Target, mitochondrial thioredoxin: MALRPLTRLLQASASVARLHRPPLASPHLLSARQAAPFSTSRVLRFSFNVQDEEDFKDRVLNNTKPVIVDFHATWCGPCKVLAPRLDKVISAKNGDVELAKVDIDNLQEIAMQYDVRAVPTVVGLKDGKVVDTFMGVVDEDILEVFVEKLST

Starting design, a 64-residue minibinder: MEEYLRAFEEMARRRGISDSVIRKMIDYLRRTAEEDEDEVYNAMFEFYVLRNYFSDEDFEKLLQ

Predicted starting complex, target first:
Amino acid sequence: MALRPLTRLLQASASVARLHRPPLASPHLLSARQAAPFSTSRVLRFSFNVQDEEDFKDRVLNNTKPVIVDFHATWCGPCKVLAPRLDKVISAKNGDVELAKVDIDNLQEIAMQYDVRAVPTVVGLKDGKVVDTFMGVVDEDILEVFVEKLST
Amino acid sequence: MEEYLRAFEEMARRRGISDSVIRKMIDYLRRTAEEDEDEVYNAMFEFYVLRNYFSDEDFEKLLQ
Repeated sequence: MALRPLTRLLQASASVARLHRPPLASPHLLSARQAAPFSTSRVLRFSFNVQDEEDFKDRVLNNTKPVIVDFHATWCGPCKVLAPRLDKVISAKNGDVELAKVDIDNLQEIAMQYDVRAVPTVVGLKDGKVVDTFMGVVDEDILEVFVEKLST
Repeated sequence: MEEYLRAFEEMARRRGISDSVIRKMIDYLRRTAEEDEDEVYNAMFEFYVLRNYFSDEDFEKLLQ
């Protein structure tokens, strides 16, 4: 099998990729789910799975800290490669940056709002606005640079 | 690979995709994996997106 008929259709269908800019968020309302540092675990808990659109608004858009959003899916093998690298880099920031994990099957409208065109896709947010994005698996060096953009 | 194909099949069922279409999608993905495993995930994402915009009948024609 040599040809990929779906690639041709996807490239021809602009309406499929008709996604909007992420909304510029209003700050506020994030303290209810704030993770306290736990020094009794060797893994600091600064990552979370987004439950619904309200959770995304409260914990991502209205967060006072920079947030990295990892758009993933259970059927995405490369997502499983990227996830532990993200966890490691975020843990090293000791709570200065948080990691929000978004399953695109459960939260399709959020994925559309951020123009997600592949998985994994990672979006860096500060004060509810997009600072940078990337797609695919990258090395930890590139992740460190990406995260540093959010911290300065 | 079989782990991710099963996860994709489960997602497709949750979205109400018919068994006929699911079988064709999985057959396509298995053939793709034999040639290029990385392309499997691109194809899965294309199916994920396109299913929202096309009828089962139109989508089946693309899978031939």

The site centres on the target's W75, C76, G77 and P78, part of thioredoxin's redox motif. Nearby lie I104, D105, Q108 and the V116–V119 loop, and the target's N-terminal helix contributes L6, L9 and L10. The binder meets this surface mainly with helices 1 and 3. Every structure and outcome here is computed, not measured. Each mutant is built on the best design so far, called the parent.

With M11→Y and Y41→M, the complex is predicted to be far more loosely bound. In the parent, M11 of helix 1 rests on the target's W75 and D105, and Y41 of helix 3 covers its W75–P78 stretch. The mutant has no reliable pose, so crowding at position 11 and the lost ring at 41 are only possible causes.

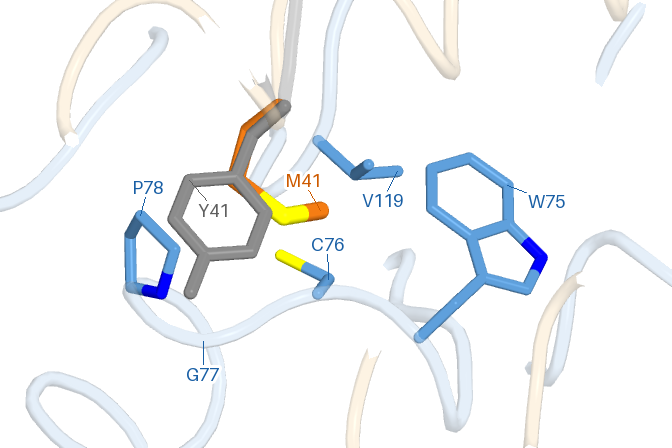
Y41→M overlaid on the parent's pose by target W75–P78 and V119, with the old side chain gray, the new one orange and target residues blue. These views use one predicted model apiece and draw its polar contacts as dashes; some don't hold up in repeat predictions, and the text doesn't count them.

The F8→Y, A43→N mutant's modelled grip is looser than the parent's. Y8 still lies against the target's W75, while N43 grazes its R4 and P5 instead of L6. Binder E46 gains a hydrogen bond to target L6's backbone, but Y41 leaves target W75 and F47 leaves target L6. Both edits add polar groups, which may sit poorly near these hydrophobic contacts.

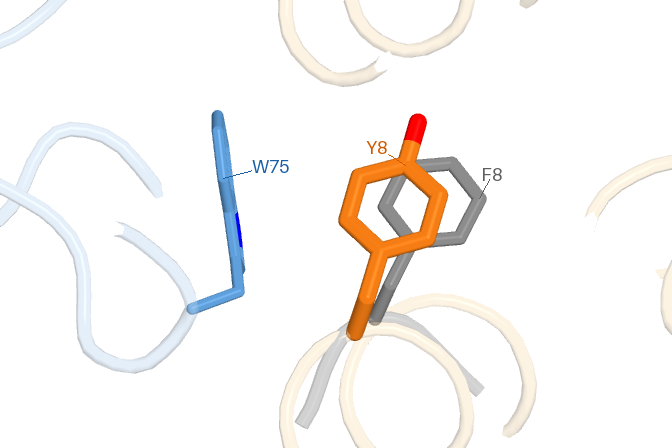
F8→Y beside target W75.

Y28→H with F59→K is predicted to make a poorer binder. Y28 in helix 2 touches the target's P5, a contact H28 lacks, and position 59 in helix 4 has no lasting contact either way. The pose shifts, bringing binder Y48 onto target D105 and F47 off target L6. Swapping an aromatic ring for lysine might disturb the binder's own packing.

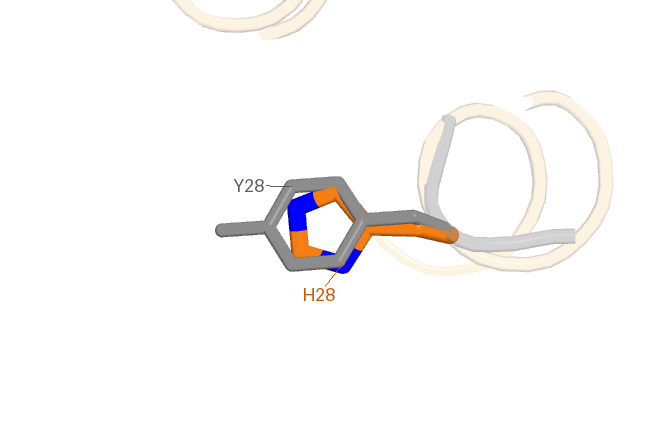
Y28→H with the parent overlaid on the new pose, and no target residue near enough to draw.

Next to the parent, the F8→Y, L50→I mutant binds far worse in the prediction. Y8 again keeps the target's W75. In helix 3, L50 touches the target's L9 and L10, whereas I50 meets only L6. Isoleucine branches closer to the backbone and may fit this leucine patch less well.

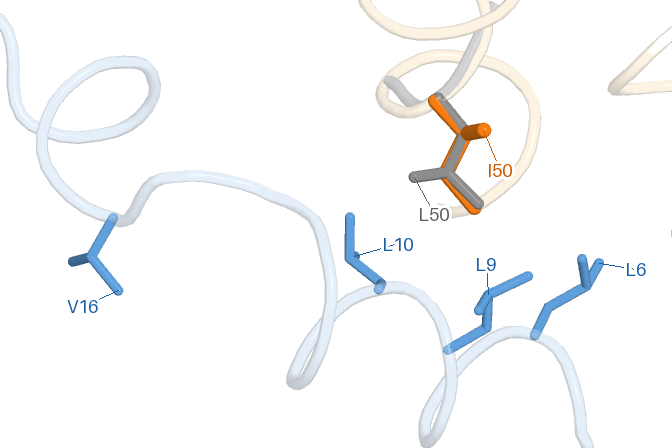
L50→I with target L6, L9, L10 and V16.

The F45→D, E46→T mutant performs far worse than the parent in the model. Binder F45 nestles among the target's W75, I104 and V116–V119. D45 keeps only A118 and adds a hydrogen bond to V119's backbone. T46 gives up E46's contacts with target L6, T7 and L10, and the pose moves. A small, charged side chain is probably a poor substitute for a ring in this largely nonpolar pocket.

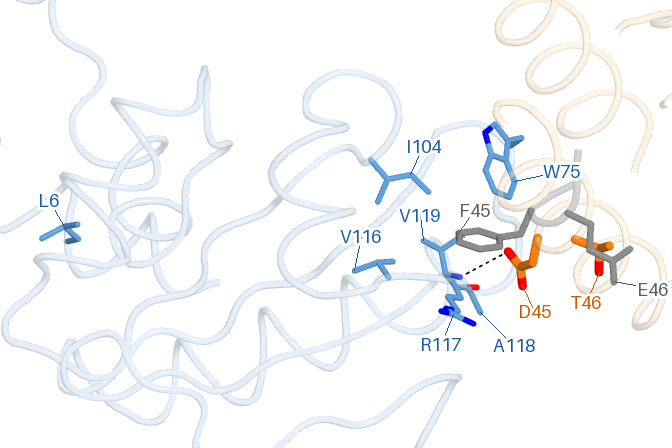
F45→D and E46→T with target L6, W75, I104 and V116–V119.

Consider M11→N with Y48→E, which greatly worsens predicted binding. Like M11, the parent's Y48 leans on the target's W75; it also touches I104 and Q108 and hydrogen-bonds to I104's backbone. No dependable pose emerges. Both edits strip nonpolar surface from around that tryptophan, and glutamate may be unwelcome near the target's acidic D105.

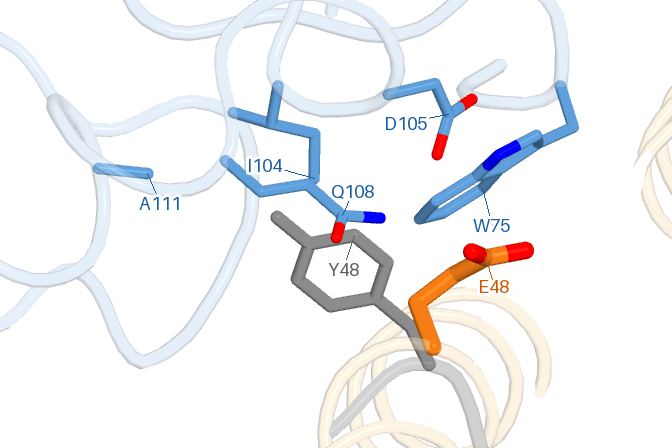
Y48→E with target W75, I104, D105, Q108 and A111.

With F8→Y and A43→K, the modelled complex seems much more loosely bound. Y8 stays on the target's W75, and K43 finds no stable partner. In a shifted pose, binder Y48 hydrogen-bonds to target D105, but Y41 loses target W75, and E46 and F47 lose target L6. F8→Y, common to three weaker mutants, is suspect, though it is never tested alone.

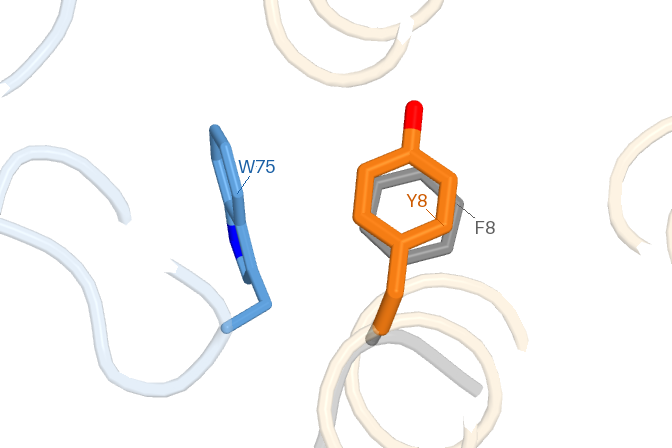
F8→Y next to target W75.

The Y41→W, A43→V mutant's predicted grip is tighter, and it becomes the parent. W41 covers the same target stretch as tyrosine, W75–P78, and its larger ring plausibly buries more of it. V43 makes no persistent target contact here, while binder L50 gains one with target L6. Either edit could be responsible, and both carry forward.

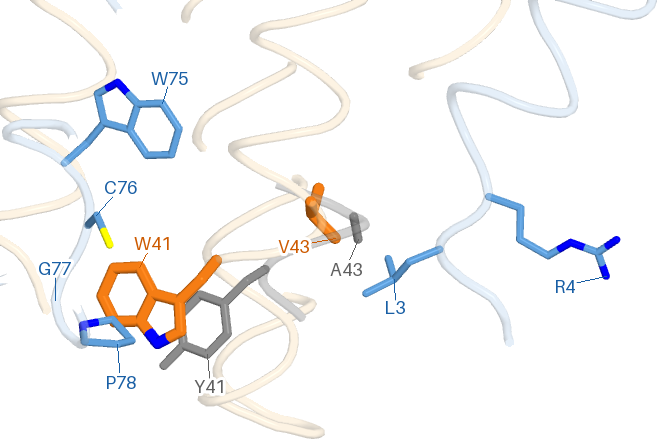
Y41→W and A43→V with target L3, R4 and W75–P78.

Y4→I with F8→L is expected to leave a far poorer binder. In the parent's helix 1, Y4 spans the target's W75, C76, G77 and K80, and F8 adjoins W75. The mutant cannot be placed with confidence. Its side chains are still hydrophobic, which suggests that the size or flat shape of at least one ring matters.

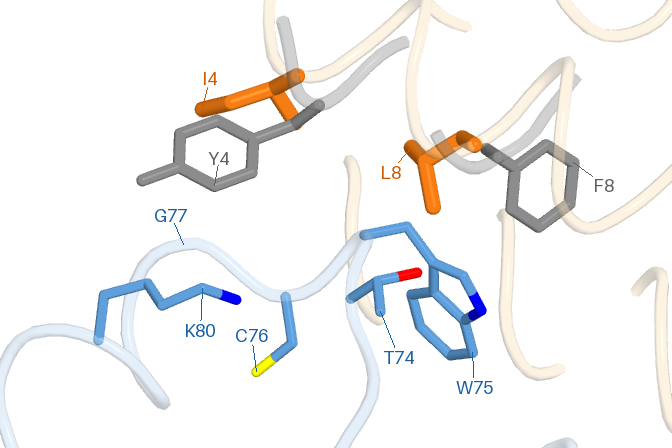
Y4→I and F8→L overlaid on the parent's pose by target T74–G77 and K80.

The T32→V, D58→E mutant is predicted to bind about as well as the parent, which stays. These positions, in helices 2 and 4, make no regular target contact before or after, consistent with their tolerating mild changes. Binder W41's contact with target W75 lapses without evident cost.

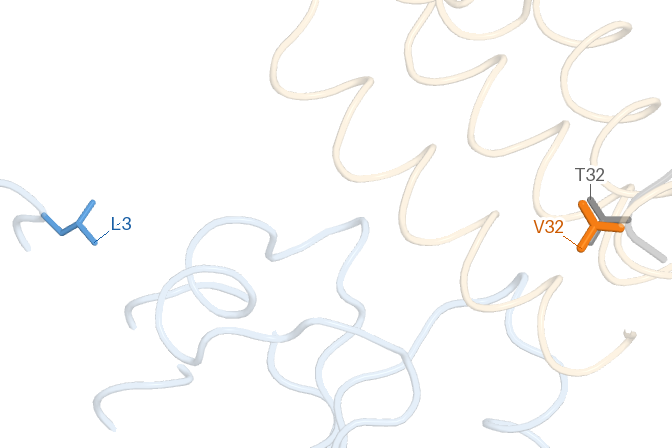
T32→V near target L3.

The A7→V, F8→M mutant fares far worse than the parent in the prediction. Binder A7 sits against the target's T74 and W75, where valine may be too bulky, and methionine replaces F8's rigid ring with a flexible chain. With no trustworthy pose, neither idea can be checked.

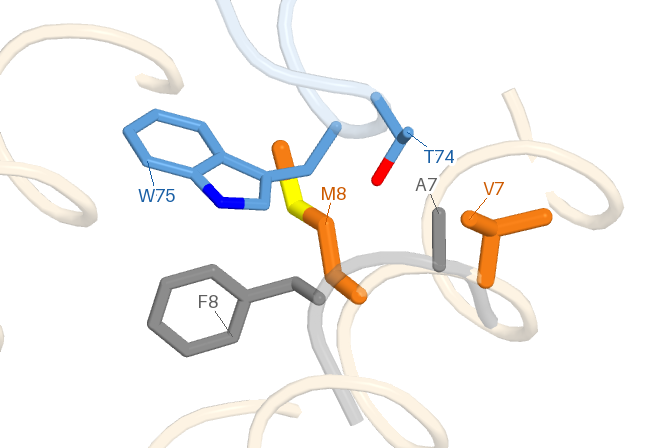
A7→V and F8→M overlaid on the parent's pose by target T74 and W75.

Take Y48→A with Y53→W, a pair that worsens computed binding. A48 still touches the target's W75 but loses both the packing and the backbone hydrogen bond to its I104. Binder loop position 53 meets target L19 with either ring. The shortened side chain at 48 is therefore the likelier cause.

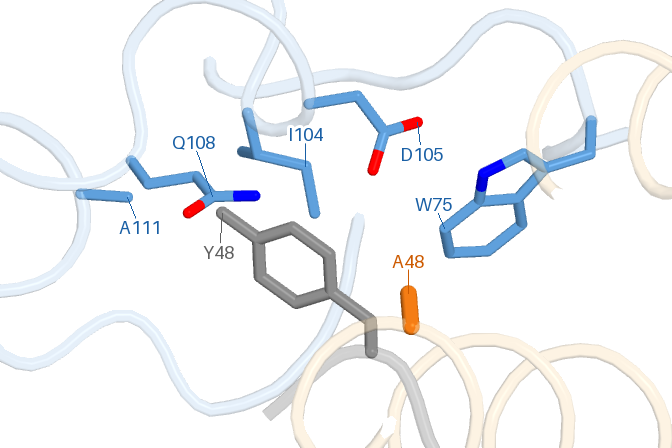
Y48→A with target W75, I104, D105, Q108 and A111.

With F8→H and Y28→F, the predicted complex is far looser. The parent's F8 touches target W75 and its Y28 touches target L3; the mutant has no credible pose. Y28→F removes only a hydroxyl, so suspicion falls more on the smaller, more polar ring at position 8.

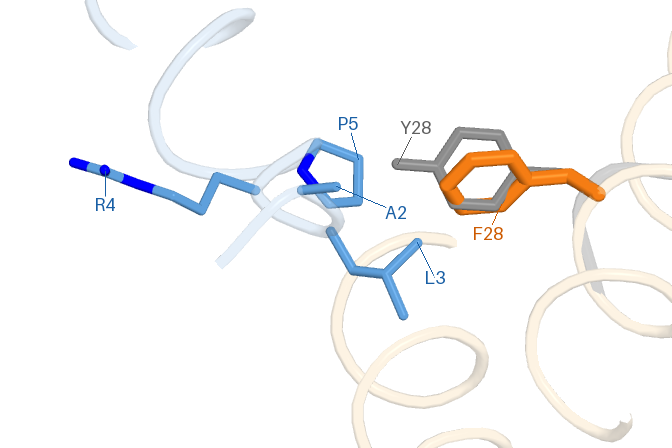
Y28→F overlaid on the parent's pose by target A2, L3, R4 and P5.

The E9→A, D58→E mutant's modelled grip is hardly tighter or looser, and neither edit is kept. Neither binder position engages the target steadily, which fits the result. Binder W41 slips off target W75 and L50 off target L6, so individual contacts can apparently come and go with little effect.

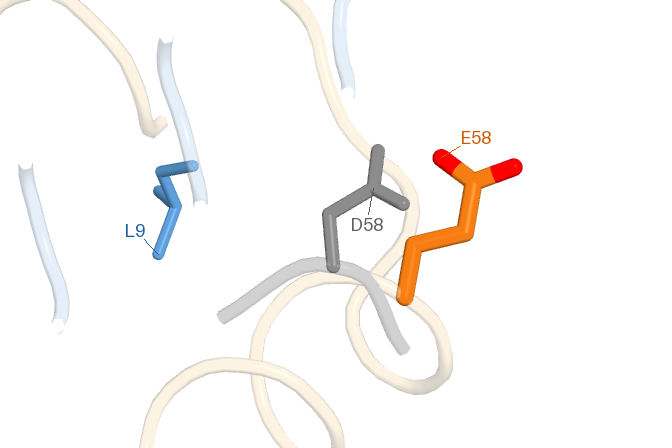
D58→E near target L9.

Y28→L with V49→M is predicted to make a better binder, and this mutant becomes the parent. L28 drops tyrosine's contact with the target's L3, position 49 in helix 3 has no consistent contact before or after, and the pose shifts. These contacts do not explain the gain. Leucine and methionine both suit helices, so an effect on the binder's own structure is possible.

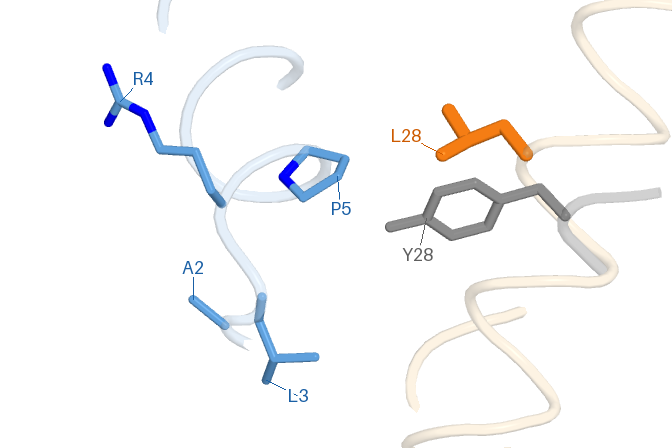
Y28→L with target A2, L3, R4 and P5.

Next to this parent, the N42→S, E46→D mutant binds worse in the model. Binder position 42 stays clear of lasting contact. E46 lies against the target's L9 and L10, but the shorter D46 only brushes L10, and binder N52 loses its hydrogen bond to target Q108. Since the charge is unchanged, glutamate's reach may be what counts.

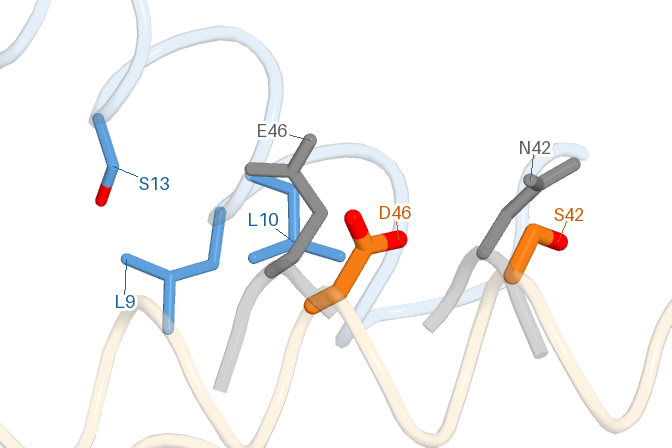
E46→D and N42→S with target L9, L10 and S13.

The F45→H, E46→D mutant performs far worse than the parent in the prediction. H45 keeps the target's W75, A118 and V119 and hydrogen-bonds to V119's backbone, but loses I104, V116 and R117. In the altered pose, D46 forms a salt bridge with target R4 and touches L6 and L10, while binder W41 and N52 lose target W75 and Q108, respectively. As with D45, new polar bonds seem not to repay the lost packing.

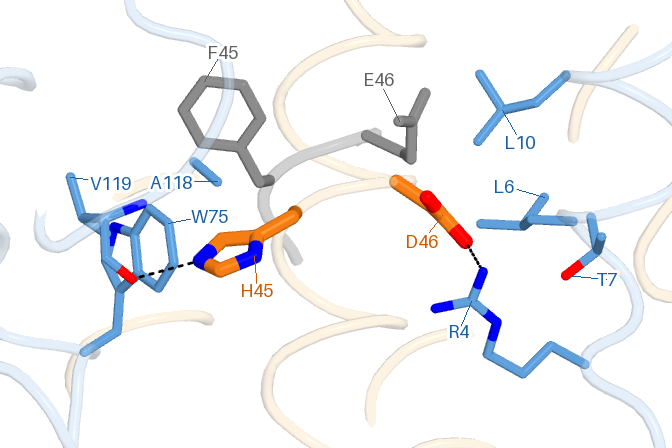
F45→H and E46→D with target R4, L6, T7, L10, W75, A118 and V119.

The best design carries Y28→L, Y41→W, A43→V and V49→M. It is predicted to bind far better than the start, with a confidently modelled interface.

Final design: MEEYLRAFEEMARRRGISDSVIRKMIDLLRRTAEEDEDEVWNVMFEFYMLRNYFSDEDFEKLLQ

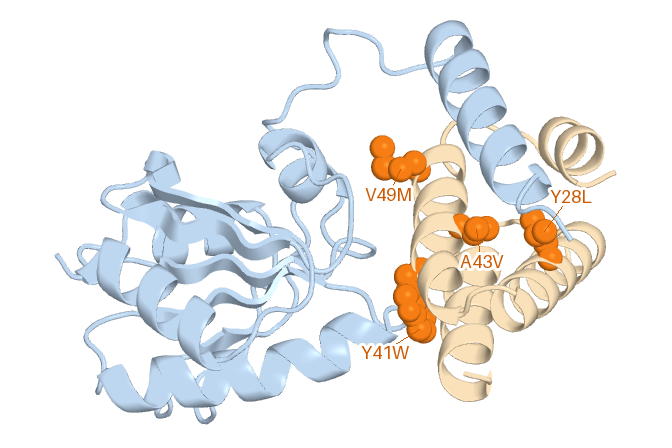
The final complex, target pale blue and binder pale orange, with side chains that differ from the start as orange spheres.

The predictions favor a binder that surrounds the target's W75 with nonpolar side chains, supplied here by Y4, A7, F8, M11, W41, M44, F45 and Y48. Because edits come in pairs, the preferences at single positions are inferences. Position 41 appears to want a large aromatic over target W75–P78, position 45 a phenylalanine in the pocket by target I104 and V116–V119, and position 48 a tyrosine that reaches target I104's backbone. In helix 1, the models favor retaining Y4, a small A7, M11 and F8; every mutant that replaces F8 fares worse.

At the edges, glutamate's length at 46 seems to suit the target's L9 and L10, with binder V43, F47 and L62 also meeting that leucine-rich helix in the final model. Binder R15 hydrogen-bonds to target D105's backbone, and R51 and N52 to target Q108. The predictions favor keeping L28 and M49 as a pair, and they argue against shortening 46 or 48, placing polar residues around target W75, or trading hydrophobic packing for an extra hydrogen bond.